Scientist: The target is a fimbrial protein from Rhizobium, possibly just one domain of it: MGQSYNLNADCTAATMPSIKLVQPPAHGSVEFVSEKILSHYPTGAPQIRCNSRKSPGVSEYYTSNSRYSGKDMYKVRVTYGEGTIKDVTVNINVRKK

The starting binder is a nanobody, numbered sequentially rather than by an antibody scheme: QVQLVESGGGLVQAGGSLRLSCAASGISVRDSDLAWYRQDPGKQRALVARINYFDQLKYDDSVKGRFTISRDNAKNTVHLQMNSLKPEDTAVYYCNALRFADLDEYWGQGTQVTVSS

A model of the two together, with the target as the first chain:
Amino acid sequence: MGQSYNLNADCTAATMPSIKLVQPPAHGSVEFVSEKILSHYPTGAPQIRCNSRKSPGVSEYYTSNSRYSGKDMYKVRVTYGEGTIKDVTVNINVRKK
Amino acid sequence: QVQLVESGGGLVQAGGSLRLSCAASGISVRDSDLAWYRQDPGKQRALVARINYFDQLKYDDSVKGRFTISRDNAKNTVHLQMNSLKPEDTAVYYCNALRFADLDEYWGQGTQVTVSS
Repeated sequence: MGQSYNLNADCTAATMPSIKLVQPPAHGSVEFVSEKILSHYPTGAPQIRCNSRKSPGVSEYYTSNSRYSGKDMYKVRVTYGEGTIKDVTVNINVRKK
Repeated sequence: QVQLVESGGGLVQAGGSLRLSCAASGISVRDSDLAWYRQDPGKQRALVARINYFDQLKYDDSVKGRFTISRDNAKNTVHLQMNSLKPEDTAVYYCNALRFADLDEYWGQGTQVTVSS
């Protein structure tokens, strides 16, 4: 599970890059969920105060098909406002039980 | 200040189609999770269809293949295309928006859909 956030200093959400699932997993599914999450800004960032409470963000939930164990993967495409595109591959090991 | 106004409901025969529209003001459709809910008498509102900020779609199993949610960012509207309507689709339908920036939630006033045999 991944989490993404981009916060203003008042802990509201700033503009996020566009995120798209361009290669779905073969043995599961991925959902992006807008929800309040804990951020991890470094010391010195104006958003450091946001780390002590939940703020708007996005959680990335992978769910395997029932009874599946083994490897899976998916790709997301992140499109930034200036037109830059980044593909991110997520590798998953689904454990038994 | 935020306003969601539904339209396009009405009476239709089974097998017919309706297109619901939701006009948003004071909130950006592009920057929100958007949904249609329905309410039956005496019950809580139930999700019918959702399109999230990232364009992922979710449908109640009873409407999959028959209903399509979409948004028009230029017109700041949300739509529900309802095909192959059945009497059990009869309900009040509500437009719902969750603003991404602060996760504030907004509802329209609802529009009645009635499907006759």

Where does it sit?

Colleague: All structures and binding outcomes here come from computation, not measurement. The site spans the target's loop from Ala13 to Pro17 and strand residues including Ile19, Val30 to Phe32, Ser34 to Lys36, and Pro56 to Val58.

The nanobody's CDR2 lies around target Phe32, with Arg50 forming a salt bridge to target Glu31. CDR3 reaches from target Ala13 across to Pro56, and Asp33 in CDR1 hydrogen-bonds to target Ser34.

Scientist: With that as the working design, what does Lys58Asp do in CDR2?

Colleague: It is predicted to diminish binding. Lys58 only grazes target Glu31, and the mutant has no reliable pose. Putting a negative charge near that glutamate may be the problem.

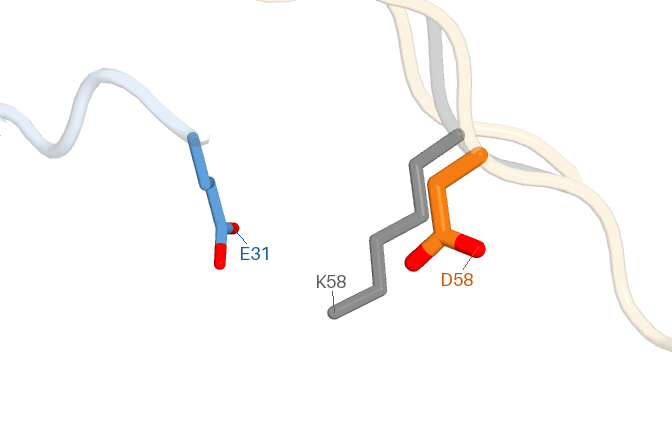
Lys58Asp beside target Glu31, with the old side chain gray, the new one orange and target residues blue. Throughout, dashed lines are the polar contacts of just the one model drawn; only those that persist from model to model count as bonds in the text.

Scientist: And Tyr53Ala, also in CDR2?

Colleague: Predicted binding is greatly improved, and this becomes the working design. The tyrosine hardly reaches target Met16, whereas alanine packs against it. The binder's Phe54 also gains Met16, and its Phe100 gains target Pro17 and Pro56.

Removing the ring probably lets the loops settle closer. The gain comes despite losing the Asp33 hydrogen bond, along with the contacts that Phe100 and Ala101 make with target Ala13.

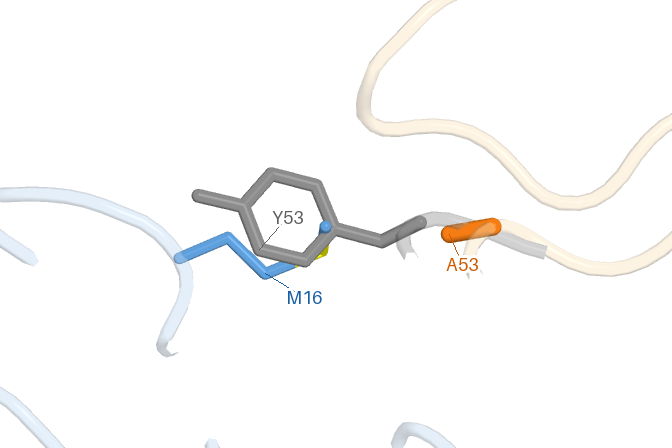
Tyr53Ala beside target Met16.

Scientist: What about Leu98Tyr in CDR3?

Colleague: That mutant is a poorer predicted binder. Leucine brushes target Ser34, while tyrosine finds no consistent contact, and the binder's Phe100 loses target Pro17 and Val58. The larger residue may displace the loop.

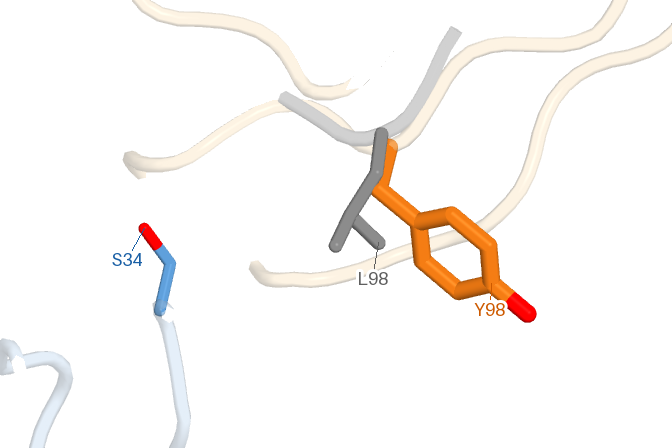
Leu98Tyr near target Ser34.

Scientist: How does Phe54Trp fare in CDR2?

Colleague: It is predicted to be tolerated, with no clear gain, so Phe54 stays. Both rings pack against target Met16, Ile19, Phe32 and Val58. Tryptophan adds a hydrogen bond to the target's Pro17 backbone, but the binder's Phe100 loses Pro56 and Val58, which may cancel the benefit.

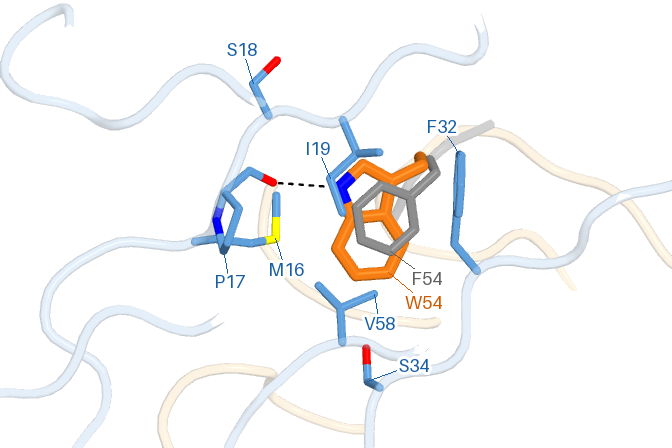
Phe54Trp among target Met16, Pro17, Ile19, Phe32 and Val58.

Scientist: And Phe54Arg?

Colleague: Predicted binding is reduced. Arginine keeps target Phe32 and Val58 and hydrogen-bonds to the backbone of Pro17 and Ile19, but it stops packing against Met16 and Ile19. Polar bonds seem a poor exchange for a ring covering this hydrophobic patch.

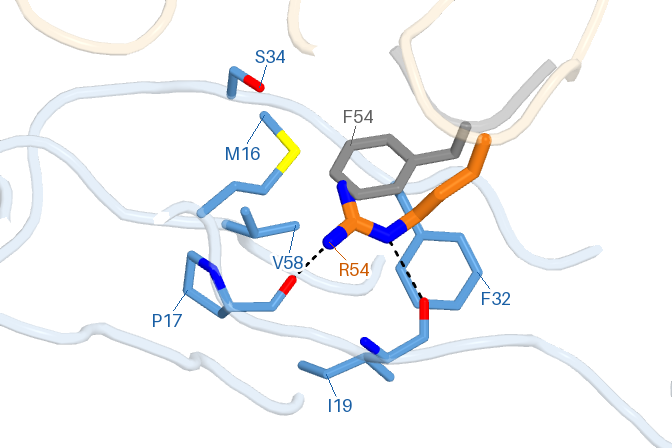
Phe54Arg with target Met16, Pro17, Ile19, Phe32 and Val58.

Scientist: What happens with Phe100Pro in CDR3?

Colleague: It is predicted to be damaging. Phenylalanine lies across target Met16, Pro17, Ser34 and Pro56 to Val58, while proline merely skims Ala13, Met16 and Pro56. The binder's Ala101 regains its backbone bond to Ala13, but Ala53 and Phe54 both lose Met16. Proline is probably too small to fill the space.

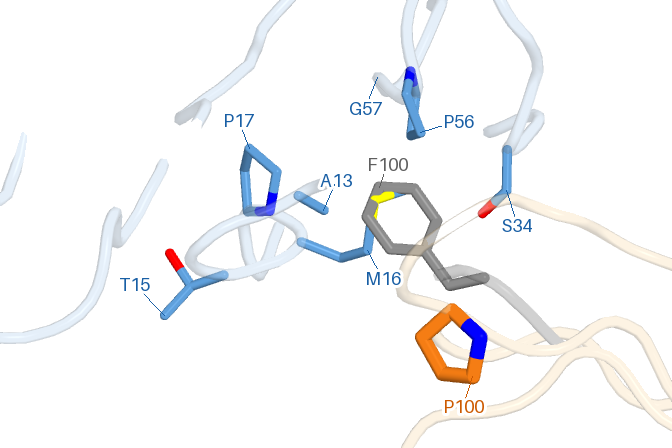
Phe100Pro with target Ala13, Met16, Pro17, Ser34 and Pro56.

Scientist: Further along CDR3, what about Leu103Tyr?

Colleague: That is a far poorer predicted binder. Leucine rests against target Ser34, Glu35, Lys36 and Pro56, and with tyrosine the model cannot place the nanobody confidently. The ring may be too bulky here.

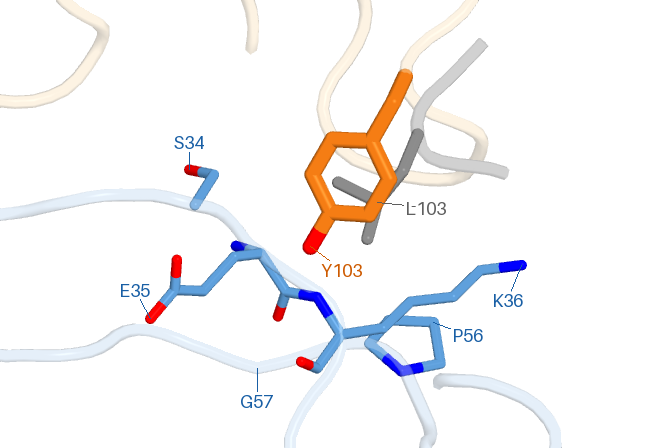
Leu103Tyr beside target Ser34, Glu35, Lys36 and Pro56.

Scientist: And Asp33Ile in CDR1?

Colleague: Predicted binding is sharply reduced. In the working design, Asp33 makes only glancing contact with target Ser34, yet isoleucine leaves no dependable pose. So faint a contact doesn't explain a loss this large.

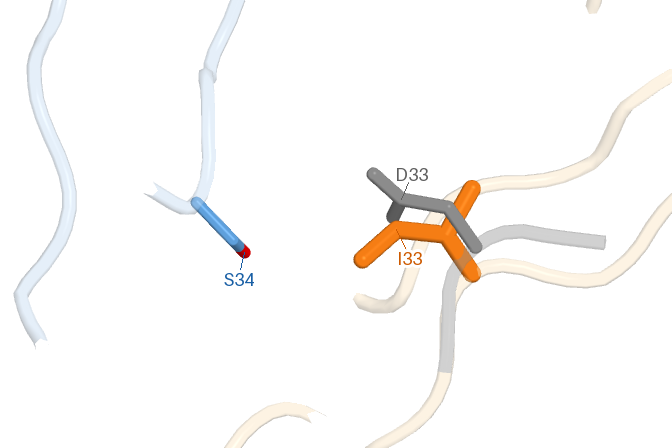
Asp33Ile near target Ser34.

Scientist: What does Leu103Asp do?

Colleague: It is predicted to be highly damaging, and the pose is again uncertain. Aspartate would give up leucine's nonpolar surface against target Pro56 and put a charge near Glu35, although Lys36 is close too. Together with the tyrosine result, this suggests that both size and hydrophobicity matter.

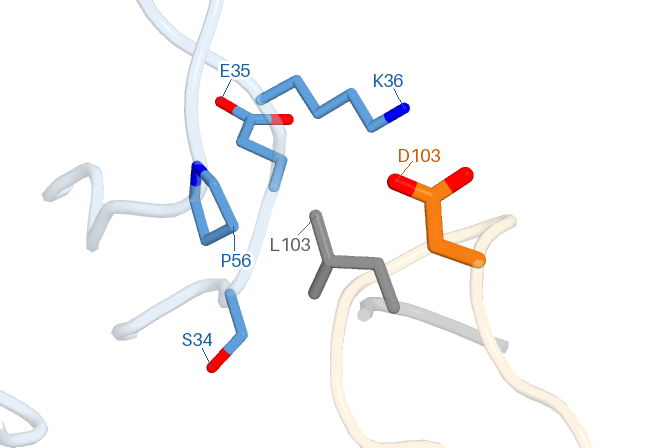
Leu103Asp laid onto the working design's pose, beside target Ser34, Glu35, Lys36 and Pro56.

Scientist: Back in CDR2, how about Phe54Asp?

Colleague: It is predicted to diminish binding. Aspartate keeps target Met16 and hydrogen-bonds to Ser18 and the Ile19 backbone, but gives up the packing against Ile19, Phe32 and Val58.

Its neighbours shift as well. The binder's Asn52 and Gln56 lose backbone bonds to target Phe32 and Val30, respectively, while Gln56 gains one to Ile19 and Asp33 regains its bond to Ser34. As with arginine, new polar contacts apparently cannot replace the ring.

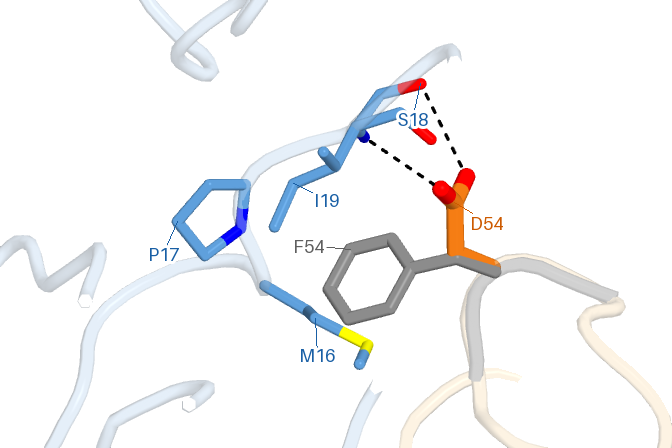
Phe54Asp, with the old binder laid onto the new pose, near target Met16, Pro17, Ser18 and Ile19.

Scientist: And Gln56Arg in the same loop?

Colleague: The mutant is a poorer predicted binder. Glutamine hydrogen-bonds to the backbone of target Val30 and Phe32, something its amide suits because it can both donate and accept. Arginine keeps the Val30 bond but loses Phe32. It forms a salt bridge with target Glu31, but the binder's Arg50 loses its own, so the bridge simply changes hands.

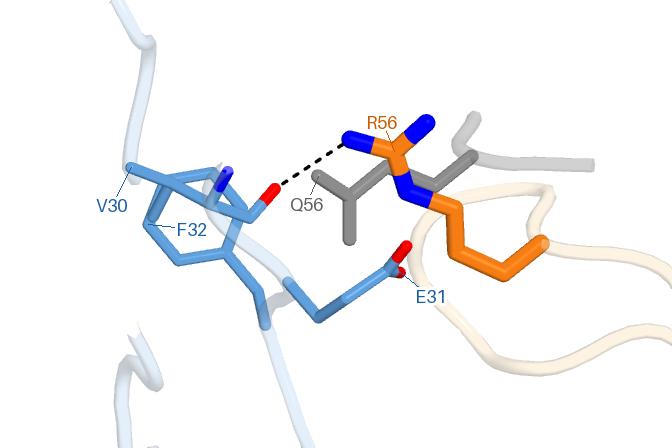
Gln56Arg alongside target Val30, Glu31 and Phe32.

Scientist: What about Asp33Tyr?

Colleague: It is predicted to diminish binding severely. Tyrosine trades the light touch on target Ser34 for a hydrogen bond to the Phe32 backbone, which doesn't account for the drop. Given the isoleucine result, the position may need something small or acidic.

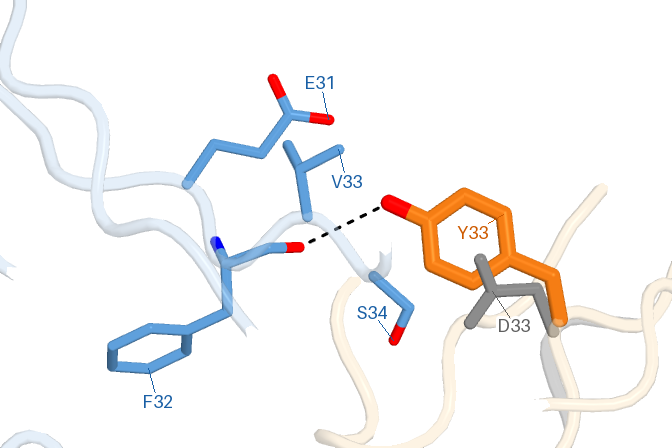
Asp33Tyr near target Glu31, Phe32, Val33 and Ser34.

Scientist: How does Ala101Tyr do in CDR3?

Colleague: It is predicted to be advantageous, and it joins Tyr53Ala in the working design. Alanine scarcely meets target Pro56, whereas tyrosine packs against Ala13 and Thr15 and hydrogen-bonds to the Met16 backbone. The binder's Phe100 also gains Ala13 while losing Val58. A long aromatic with a polar tip seems well suited to reaching this target loop.

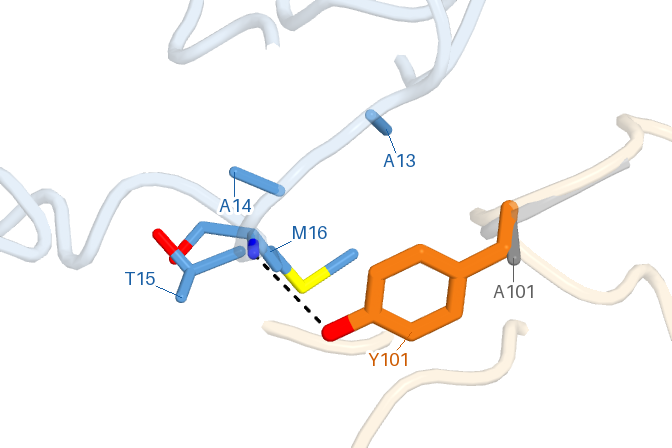
Ala101Tyr beside target Ala13, Ala14, Thr15 and Met16.

Scientist: On that background, what does Gln56Met do?

Colleague: Predicted binding is reduced. Methionine is similar in length and packs against target Glu31 and Phe32, but it loses the backbone bonds to Val30 and Phe32. That points to the amide as glutamine's useful feature.

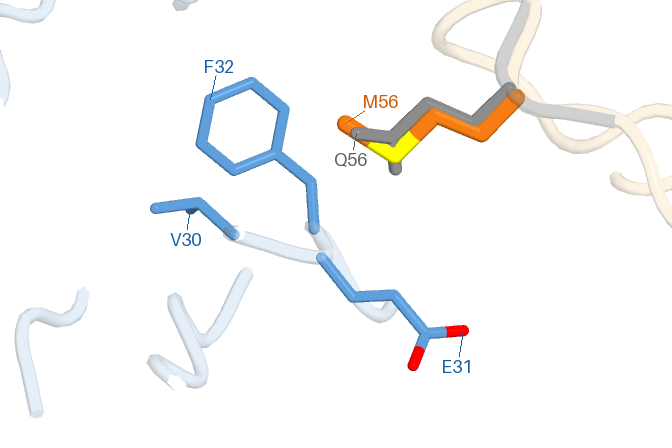
Gln56Met alongside target Val30, Glu31 and Phe32.

Scientist: And Tyr101Val?

Colleague: The mutation is predicted to be damaging. Valine only brushes target Ala13 and Pro56, losing the Thr15 packing and the bond to Met16, and the binder's Phe100 swaps Ala13 back for Val58. Like alanine, valine looks too short for the job.

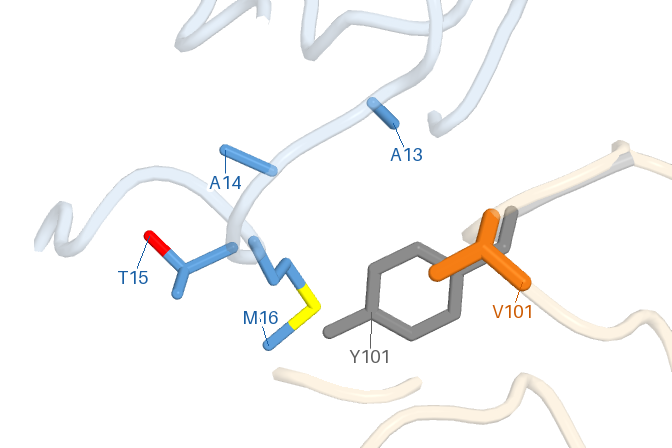
Tyr101Val beside target Ala13, Ala14, Thr15 and Met16.

Scientist: What about Leu103Tyr now that Tyr101 is present?

Colleague: It is still a much poorer predicted binder. Leucine's fit against target Ser34 to Lys36 and Pro56 again gives way to an uncertain pose, so the added grip from Tyr101 does not rescue it.

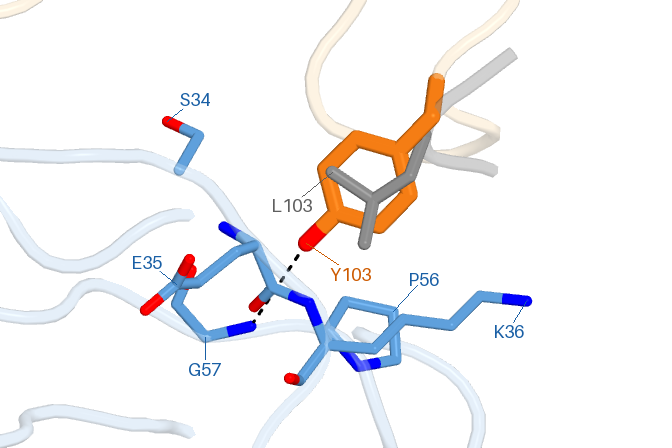
Leu103Tyr in the Tyr101 background, beside target Ser34, Glu35, Lys36 and Pro56.

Scientist: And Gln56Arg on this background?

Colleague: Predicted binding is heavily reduced. Arginine again pairs with target Glu31, but now loses the backbone bonds to both Val30 and Phe32. The binder's Ala53, Phe54 and Phe100 also lose target Met16, Ile19 and Ala13, respectively. This wider loosening may be why the penalty is larger.

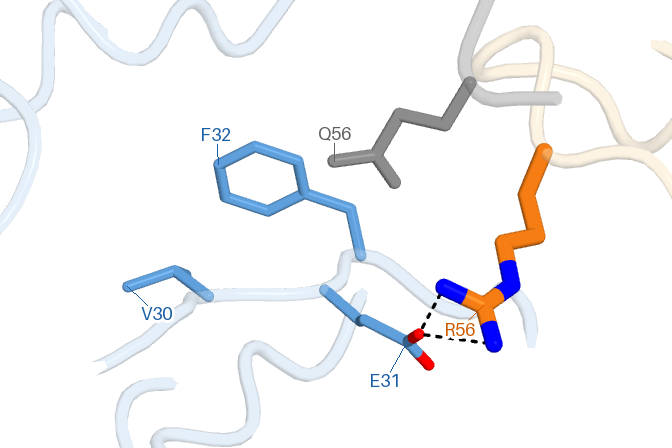
Gln56Arg in the Tyr101 background, alongside target Val30, Glu31 and Phe32.

Scientist: What does Phe100Ile do?

Colleague: It is predicted to diminish binding. Isoleucine keeps target Met16 and Ser34 but loses Ala13, Pro17, Pro56 and Gly57. The binder's Ala53 and Phe54 come off Met16, and Tyr101 packs against it instead of bonding to its backbone. Hydrophobicity alone seems insufficient without the ring's breadth.

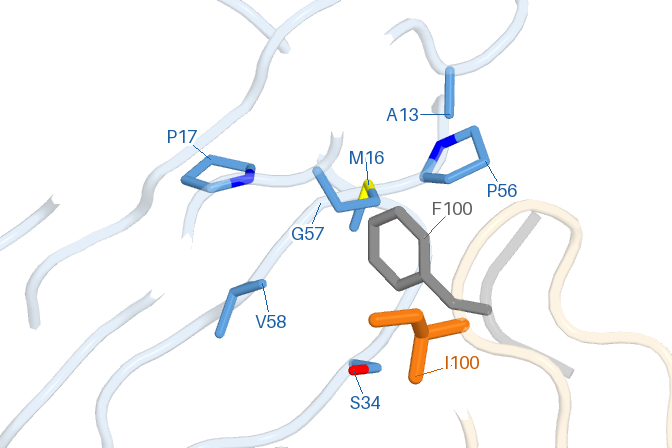
Phe100Ile with target Ala13, Met16, Pro17, Ser34, Pro56 and Gly57.

Scientist: Which design comes out best overall?

Colleague: The one carrying Tyr53Ala and Ala101Tyr. It is a far better predicted binder than the start, though the modelled interface is only moderately confident. Its sequence is: QVQLVESGGGLVQAGGSLRLSCAASGISVRDSDLAWYRQDPGKQRALVARINAFDQLKYDDSVKGRFTISRDNAKNTVHLQMNSLKPEDTAVYYCNALRFYDLDEYWGQGTQVTVSS

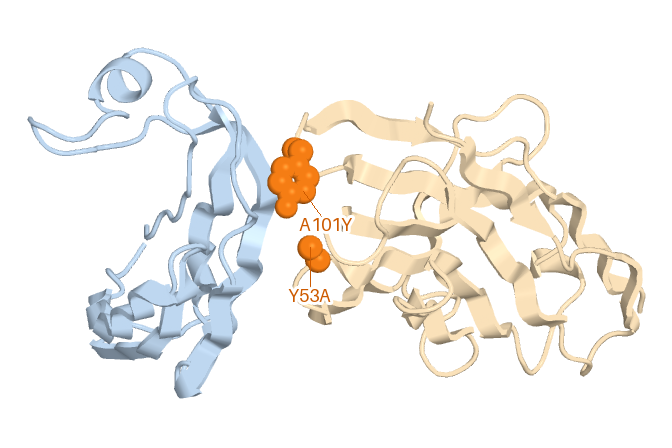
The whole final complex, with the target pale blue, the binder pale orange and the side chains that differ from the start as orange spheres.

Scientist: So what does this target want from a binder?

Colleague: The predictions favor close packing around target Met16, with a small residue at binder position 53 and aromatic rings at 54 and 100. The ring at 54, either phenylalanine or tryptophan, also covers target Ile19, Phe32 and Val58. They favor tyrosine at 101 to reach the target's Ala13 to Met16 loop, glutamine's amide at 56 for the Val30 and Phe32 backbone, and leucine at 103 against Lys36 and Pro56.

They disfavor charge at 54, smaller residues at 100, arginine or methionine at 56, and tyrosine or aspartate at 103. They also favor keeping the binder's Asp33, Lys58 and Leu98, faint as their contacts are. On this surface, an added hydrogen bond or salt bridge is not predicted to pay when it costs hydrophobic packing or existing backbone bonds.